Researcher: The target is a GGDEF domain-containing protein from Shewanella algae, possibly just one domain of it.

Target sequence: MTGLSNRRHFDDRFQYYWLHSMQEGEPFSLVIGDIDFFKRYNDRYGHQQGDRCLQQVGALWRRYLLSHGALVAARIDGEELAALFPGKNEAQVKHLLQGFIEALLALGIEHKDSDAAAVVSMSLGVACHLPNQNHAPSELFAQADEALYRAKTLGRNRVEAASG

Starting minibinder: MSEEEEFREFLREIRQDLKNFFKFVYFPFEVIIEEAEELGGGEDTLADVIDAIFDTLKNYMLYFIRRVKRLIKRFKKRLRRRRR

Predicted complex (target, then binder):
Amino acid sequence: MTGLSNRRHFDDRFQYYWLHSMQEGEPFSLVIGDIDFFKRYNDRYGHQQGDRCLQQVGALWRRYLLSHGALVAARIDGEELAALFPGKNEAQVKHLLQGFIEALLALGIEHKDSDAAAVVSMSLGVACHLPNQNHAPSELFAQADEALYRAKTLGRNRVEAASG
Amino acid sequence: MSEEEEFREFLREIRQDLKNFFKFVYFPFEVIIEEAEELGGGEDTLADVIDAIFDTLKNYMLYFIRRVKRLIKRFKKRLRRRRR
Repeated sequence: MTGLSNRRHFDDRFQYYWLHSMQEGEPFSLVIGDIDFFKRYNDRYGHQQGDRCLQQVGALWRRYLLSHGALVAARIDGEELAALFPGKNEAQVKHLLQGFIEALLALGIEHKDSDAAAVVSMSLGVACHLPNQNHAPSELFAQADEALYRAKTLGRNRVEAASG
Repeated sequence: MSEEEEFREFLREIRQDLKNFFKFVYFPFEVIIEEAEELGGGEDTLADVIDAIFDTLKNYMLYFIRRVKRLIKRFKKRLRRRRR
């Protein structure tokens, strides 16, 4: 019931909202995030505790982002989280994600083996397109992925935008 | 296209958007419930589930309303061009 099912439903909604944002000439933003040092978390606390951590982070992800205008906020693969913001630009989404970073830290989930923070934290990448017929949704995903990679190399526990 | 055909096309678009609204809102509810089951019960979990369900409904409804308003605006613009 399962990460694969969630990924297909995410992809269907991605295509739907992408098409309509293109029709309206509005920005379309994608967020991708990973839990920092999650393998180390599982190694230290066990996989049962790791599953509980994923559930807590996933619940916060969904509640926070849906309350701030996301139309999709989901766990799409293991510890990888994603969200879609039709109608919001990159700067708007990056700003609200700073609040998410703070809310996650405030949960206070101990992570003694993290090099990023004393508690569980996340790295986030944001990308935005004004969709048109010459763009593929996979380009937006690749740009969000690149921004996520940059967040990790800059020290984790942060949000980075594709535009820099 | 006649005025009647334009109106029928407008209604067809509304019907499709309504179908997509119901199709898309159902899946987040399943995810919210499954994650709540995995976390276990309690007053805090119940409050979080209720909040997530209402936030999801609100955001999907607002998006649907925006879509309908945009379709109405487009339809009115087409009628003004024809009457000129």

How does this design sit on the target?

Modeller: It has two helices joined by a glycine-rich turn, and the predictions cannot place it on the target with confidence. All the structures and binding outcomes we discuss are computational estimates, and none has been measured.

Researcher: How does p.Lys23Arg, in the binder's first helix, affect the predicted favourability of binding?

Modeller: It is essentially unaffected, so the starting design remains the running best. Arg23 forms a salt bridge with the target's Asp12, but the lysine version has no reliable pose for comparison. Both side chains are positive, so the swap changes little chemically.

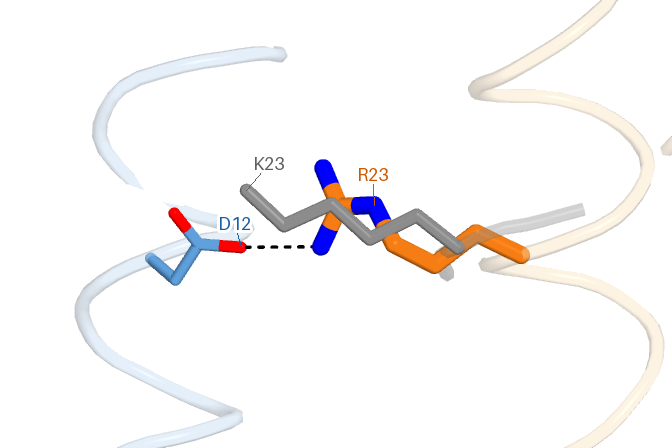
The p.Lys23Arg swap beside target Asp12, with the old side chain gray, the new one orange and target residues blue. Only one of the repeated predictions is pictured each time, with dashes for its possible hydrogen bonds; the discussion ignores those that don't recur across predictions.

Researcher: Would p.Arg66Trp, in the second helix, be worth keeping?

Modeller: No, predicted binding declines, and Arg66 stays. A flexible positive side chain gives way to a bulky aromatic one, but neither design docks convincingly, so no contact explains the decline.

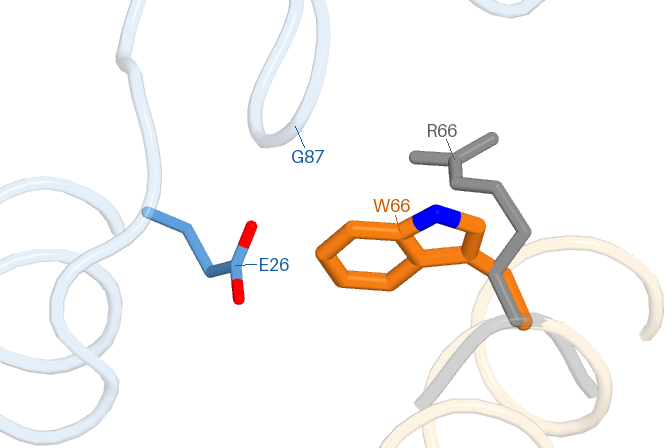
The p.Arg66Trp swap with target Glu26 and Gly87, the old binder laid onto the new pose.

Researcher: Is p.Arg70Thr, a turn further along, a downgrade from the running best?

Modeller: No, it is predicted to be a lateral move and is set aside. The short, polar threonine touches and hydrogen-bonds to the target's Glu24. With the arginine version's placement uncertain, we cannot tell what that replaces.

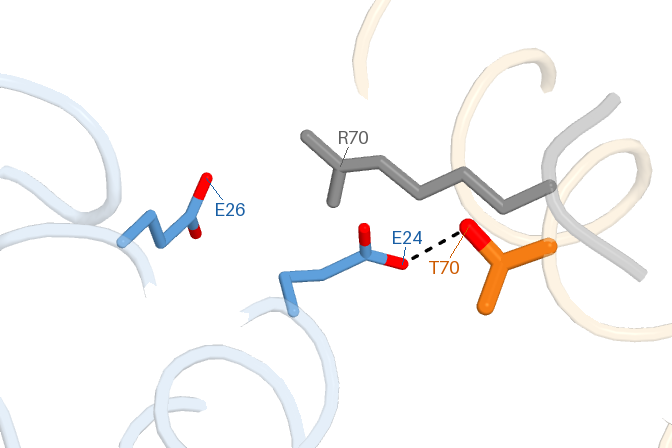
The p.Arg70Thr swap with target Glu24 and Glu26.

Researcher: What does p.Tyr60Lys, also in the second helix, do to binding?

Modeller: Computed binding hardly moves, and Tyr60 remains. Exchanging the aromatic ring for a positive chain leaves the pose as uncertain as before, so there are no dependable contacts to interpret.

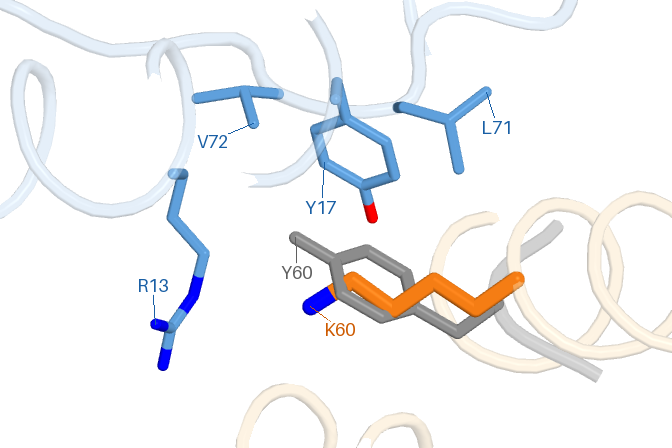
The p.Tyr60Lys swap with target Arg13, Tyr17, Leu71 and Val72.

Researcher: If p.Thr56Ser were adopted in that helix, would it be worth keeping?

Modeller: Yes, predicted binding improves, and this becomes the running best. The binder now has an interpretable pose, yet Ser56 makes no consistent contact with the target, so its contacts don't explain the gain. Serine lacks threonine's branching methyl group, which might ease the helix or its fit.

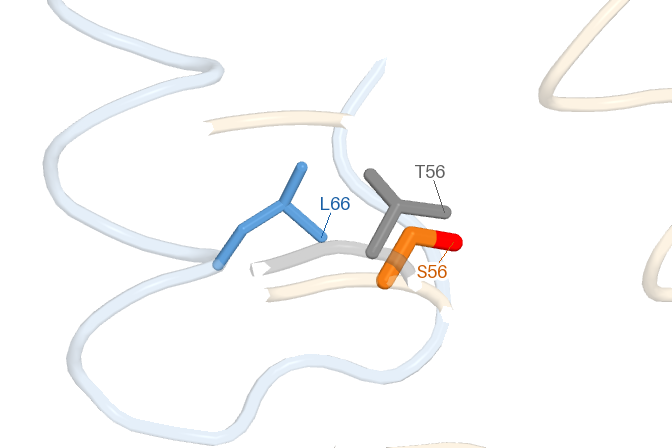
The p.Thr56Ser swap near target Leu66.

Researcher: Should p.Tyr63Glu, in the second helix, count as a downgrade?

Modeller: Yes, a predicted downgrade, so we keep Tyr63. Its ring lies against the target's Tyr17, on a helix, and Leu71 and Pro86, on strands. With glutamate, the binder's placement becomes uncertain again. That largely nonpolar patch probably suits a broad ring much better than a negative charge that needs water.

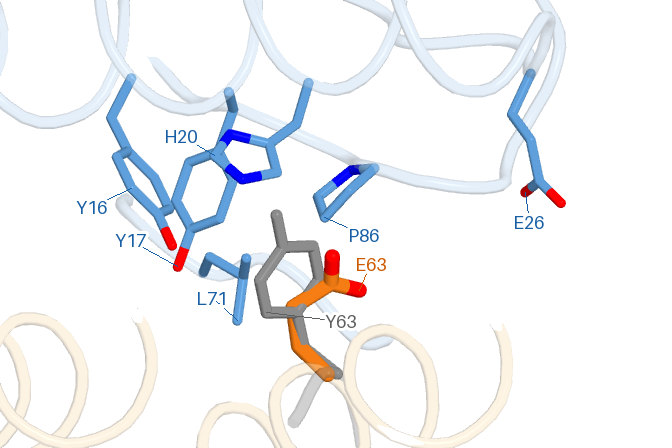
The p.Tyr63Glu swap with target Tyr16, Tyr17, His20, Glu26, Leu71 and Pro86.

Researcher: How does binding respond to p.Arg70Phe?

Modeller: It becomes more favourable in the predictions, and Phe70 joins Ser56 in the running best. Arg70 rests on the target's Glu24 and forms salt bridges with Glu24 and Glu26. The phenylalanine instead lies across Gln23 and Glu24, and the binder's Arg67 gains a hydrogen bond to Gln23. This comes despite the binder's Arg74 losing its bridge to Glu24, and its Tyr63 losing touch with Pro86. Exposed salt bridges compete with water, so covering the carbon portions of these polar side chains may be worth more.

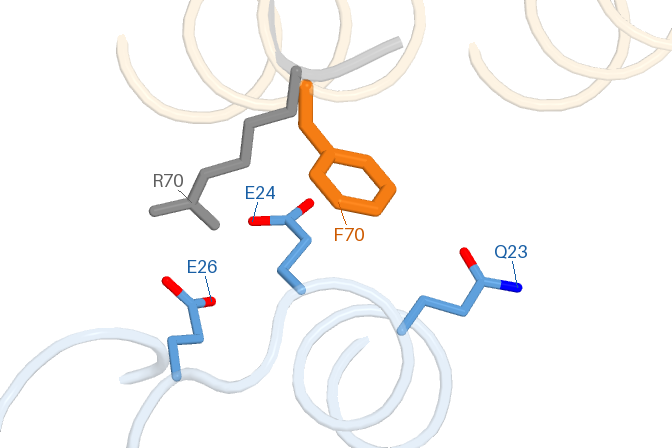
The p.Arg70Phe swap with target Gln23, Glu24 and Glu26.

Researcher: Is p.Asp51Glu, early in the second helix, worth adopting?

Modeller: Not especially; modelled binding barely changes, and Asp51 stays. The aspartate touches the target's Arg63 and pairs with its charge, whereas the longer glutamate finds no lasting partner. Meanwhile, binder Glu38 meets target Gln55, and binder Arg66 bridges to target Glu24, which may offset the loss.

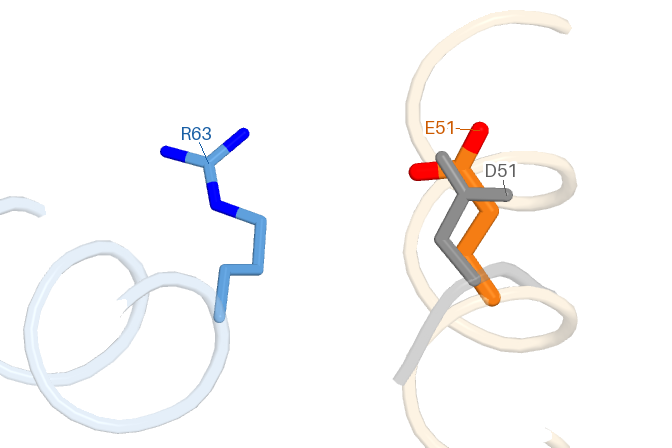
The p.Asp51Glu swap beside target Arg63.

Researcher: Is the neighbouring swap, p.Ala52Met, a step down from the running best?

Modeller: No, it is a predicted upgrade and is carried forward. Ala52 only grazes the target's Leu66, while methionine reaches Arg62, Arg63 and Leu66 on that same helix. Its flexible, nonpolar chain probably fills space against the leucine and the arginines' carbon stems. The binder's Tyr63 also regains contact with target Pro86, though it gives up a hydrogen bond to His20.

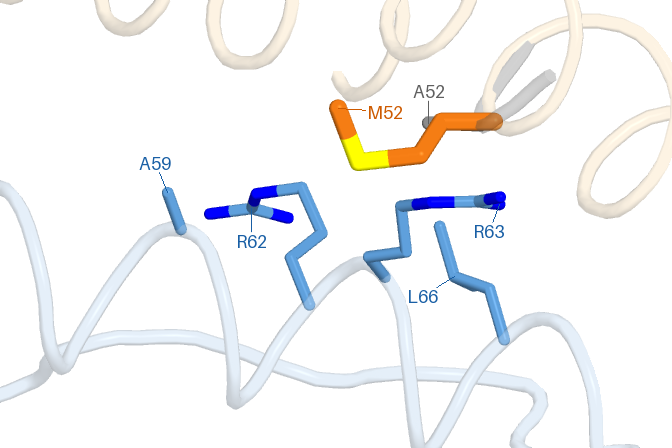
The p.Ala52Met swap with target Ala59, Arg62, Arg63 and Leu66.

Researcher: What happens to the favourability of binding with p.Phe70Leu?

Modeller: It goes down in the predictions, so Phe70 is retained. Leucine still touches the target's Glu24 but no longer Gln23, and the binder's Arg67 loses its hydrogen bond to Gln23. Binder Arg74 recovers its salt bridge with Glu24, apparently without making up the difference. Since the smaller threonine brought no gain earlier either, the ring's breadth seems to matter, beyond simply being nonpolar.

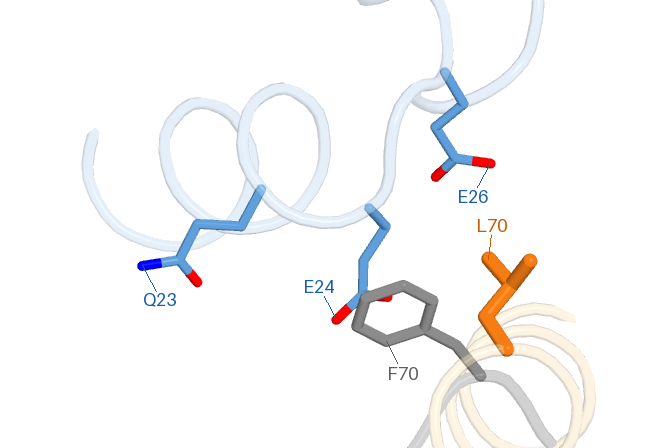
The p.Phe70Leu swap with target Gln23, Glu24 and Glu26.

Researcher: Would p.Tyr60Gln be worth keeping?

Modeller: Yes, binding is expected to improve, and Gln60 enters the running best. Tyrosine simply leans on the target's Leu71, whereas glutamine hydrogen-bonds to Tyr17 and to the backbone of Leu71. An amide can both donate and accept hydrogen bonds, which seems to suit this spot between helix and strand. Lysine can only donate and brought no gain, although that was in a design without a settled pose.

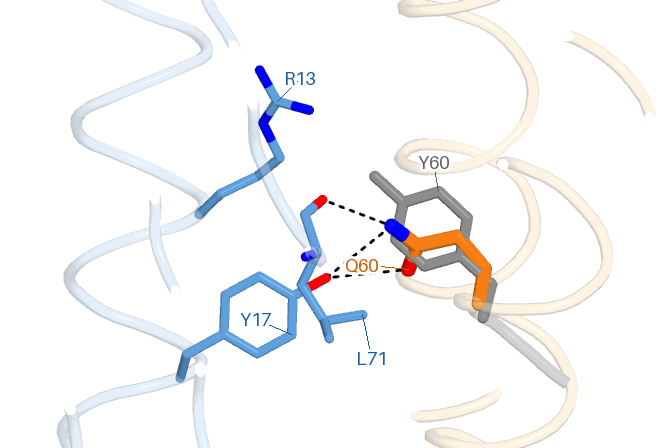
The p.Tyr60Gln swap with target Arg13, Tyr17 and Leu71.

Researcher: Back in the first helix, is p.Val31Glu a downgrade?

Modeller: No, the predictions make it a sideways move, and it is not adopted. Valine's packing against the target's Arg62 becomes a salt bridge, and binder Glu35 now touches target Ala59 and hydrogen-bonds to its backbone. The cost of drawing charged groups out of water may cancel what they add.

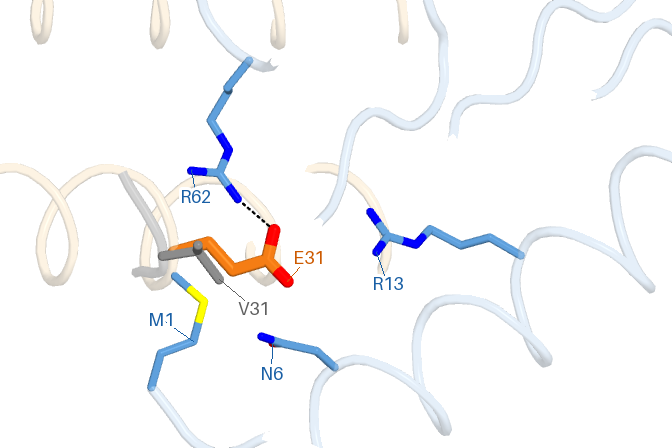
The p.Val31Glu swap with target Met1, Asn6, Arg13 and Arg62.

Researcher: How is binding affected by p.Phe27Tyr, a turn earlier?

Modeller: It is predicted to stay about the same, so Phe27 remains. Phenylalanine nestles against the target's Met1, Asn6 and His9. Tyrosine keeps the His9 contact and hydrogen-bonds to Asn6, but loses the other packing, which looks like an even trade.

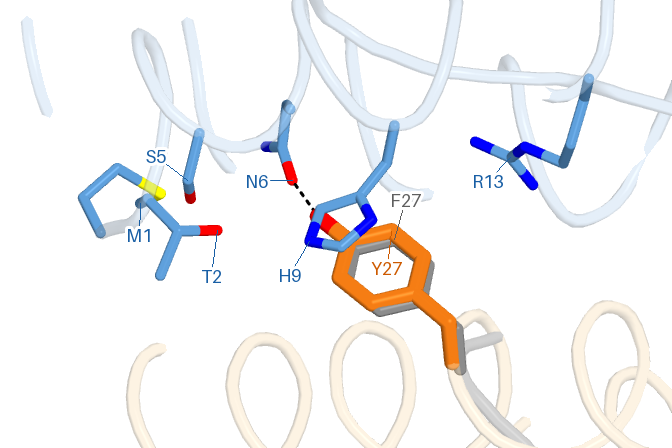
The p.Phe27Tyr swap with target Met1, Thr2, Ser5, Asn6, His9 and Arg13.

Researcher: Would p.Pro28Met/p.Val31Glu, both in the first helix, be worth adopting together?

Modeller: Yes, computed binding improves, and both go into the running best. Pro28 only brushes the target's His9 and Arg13, while Met28 packs against its Leu66. Glu31 replaces valine's contact with Arg62 by salt bridges to both Arg13 and Arg62. Elsewhere, binder Phe27 meets Arg13 and binder Glu35 meets Ala59, while binder Arg67 loses its hydrogen bond to Gln23.

Glu31 alone made little difference, so the gain appears to need the swap at 28, though we cannot say whether that would suffice by itself. Besides adding nonpolar contact, it removes a proline, which tends to kink a helix.

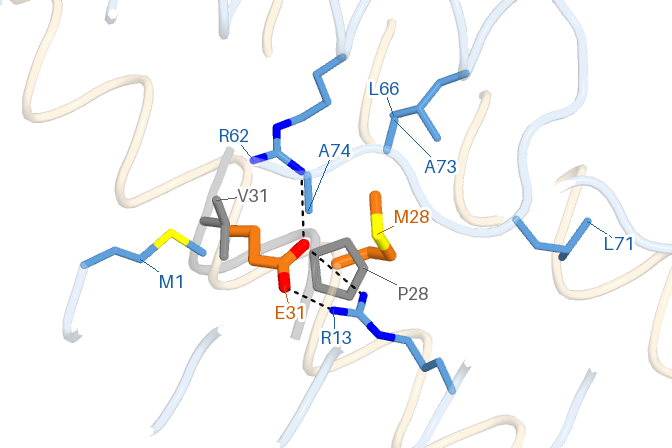
The p.Pro28Met/p.Val31Glu swaps with target Met1, Arg13, Arg62, Leu66, Leu71, Ala73 and Ala74.

Researcher: Should p.Asn20Met/p.Tyr26Ala, in the same helix, be considered a downgrade?

Modeller: No, predicted binding is roughly level, and neither swap is kept. Methionine rests on the target's Tyr16 just as asparagine does, and position 26 has no regular target contact as either tyrosine or alanine. Binder Lys23 picks up a salt bridge with target Asp12, without evident benefit. The swaps' separate effects are unknown.

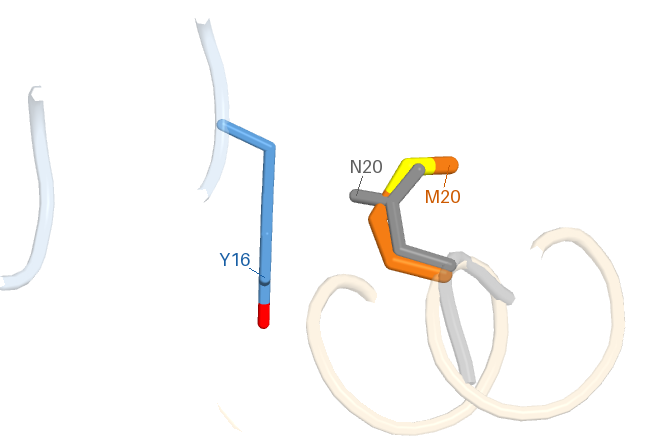
The p.Asn20Met swap beside target Tyr16.

Researcher: What does p.Asn59Arg, in the second helix, do to the favourability of binding?

Modeller: It falls in the predictions, so Asn59 stays. Asparagine hydrogen-bonds to the backbone of the target's Leu66 and Ala70 and lies against Gly69, where a helix runs into a loop. Arginine instead touches Leu66 and Ser67 and bonds to their backbone. Binder Arg67 regains its hydrogen bond to Gln23, but binder Met52, Asp55 and Ser56 all lose contact with target Leu66. The longer side chain probably disturbs the close fit around that leucine.

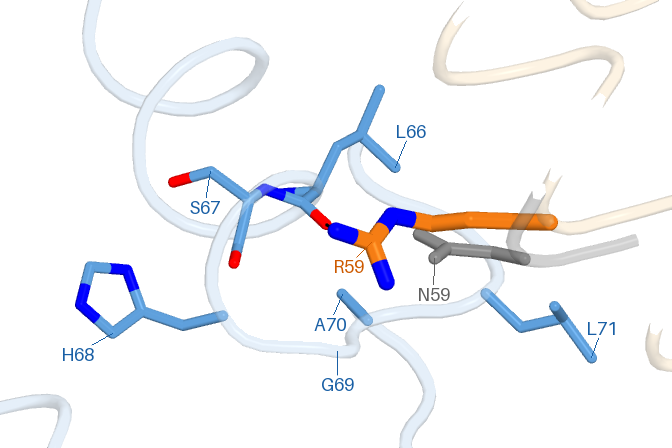
The p.Asn59Arg swap with target Leu66, Ser67, His68, Gly69, Ala70 and Leu71.

Researcher: Which design is best overall?

Modeller: The one carrying p.Pro28Met/p.Val31Glu/p.Ala52Met/p.Thr56Ser/p.Tyr60Gln/p.Arg70Phe. It is predicted to bind far better than the start, with a confidently modelled interface involving both helices.

Final sequence: MSEEEEFREFLREIRQDLKNFFKFVYFMFEEIIEEAEELGGGEDTLADVIDMIFDSLKNQMLYFIRRVKFLIKRFKKRLRRRRR

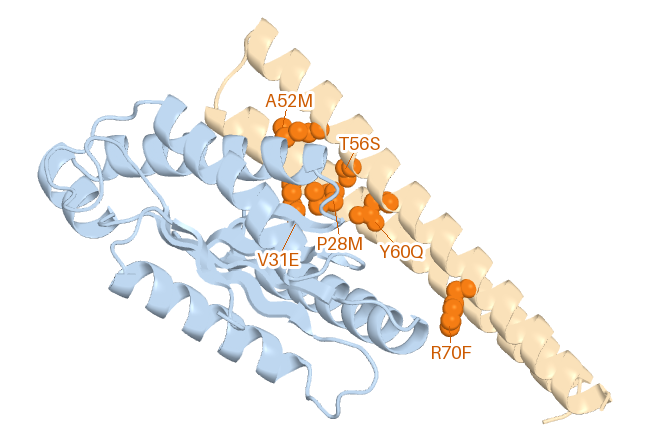
The whole final complex, with the target pale blue, the binder pale orange and side chains that differ from the start as orange spheres.

Researcher: What, then, does this target want from a binder?

Modeller: The predictions favour close packing around the target's Leu66, supplied by the binder's Met28 and Met52, with Asp55 and the small Ser56 alongside. They favour aromatic rings at binder position 63, against Tyr16, Tyr17, Leu71 and Pro86, and at 70, across Gln23 and Glu24. In the first helix, Phe24 covers the target's Arg13, Tyr16 and Tyr17, though it was never varied, and either phenylalanine or tyrosine serves at 27. Neutral amides suit 59 and 60, where the target offers backbone for hydrogen bonding.

Complementary charges surround this core. Binder Glu31, Glu35, Asp48 and Asp51 face the target's arginines at 13, 62 and 63, while binder Arg66 and Arg67 face its acidic patch at Glu24 and Glu26. A new salt bridge alone, however, does not reliably improve predicted binding.

The predictions argue against glutamate at binder position 63, arginine at 59, tryptophan at 66 and shrinking the ring at 70 to leucine, and probably against leaving proline at 28.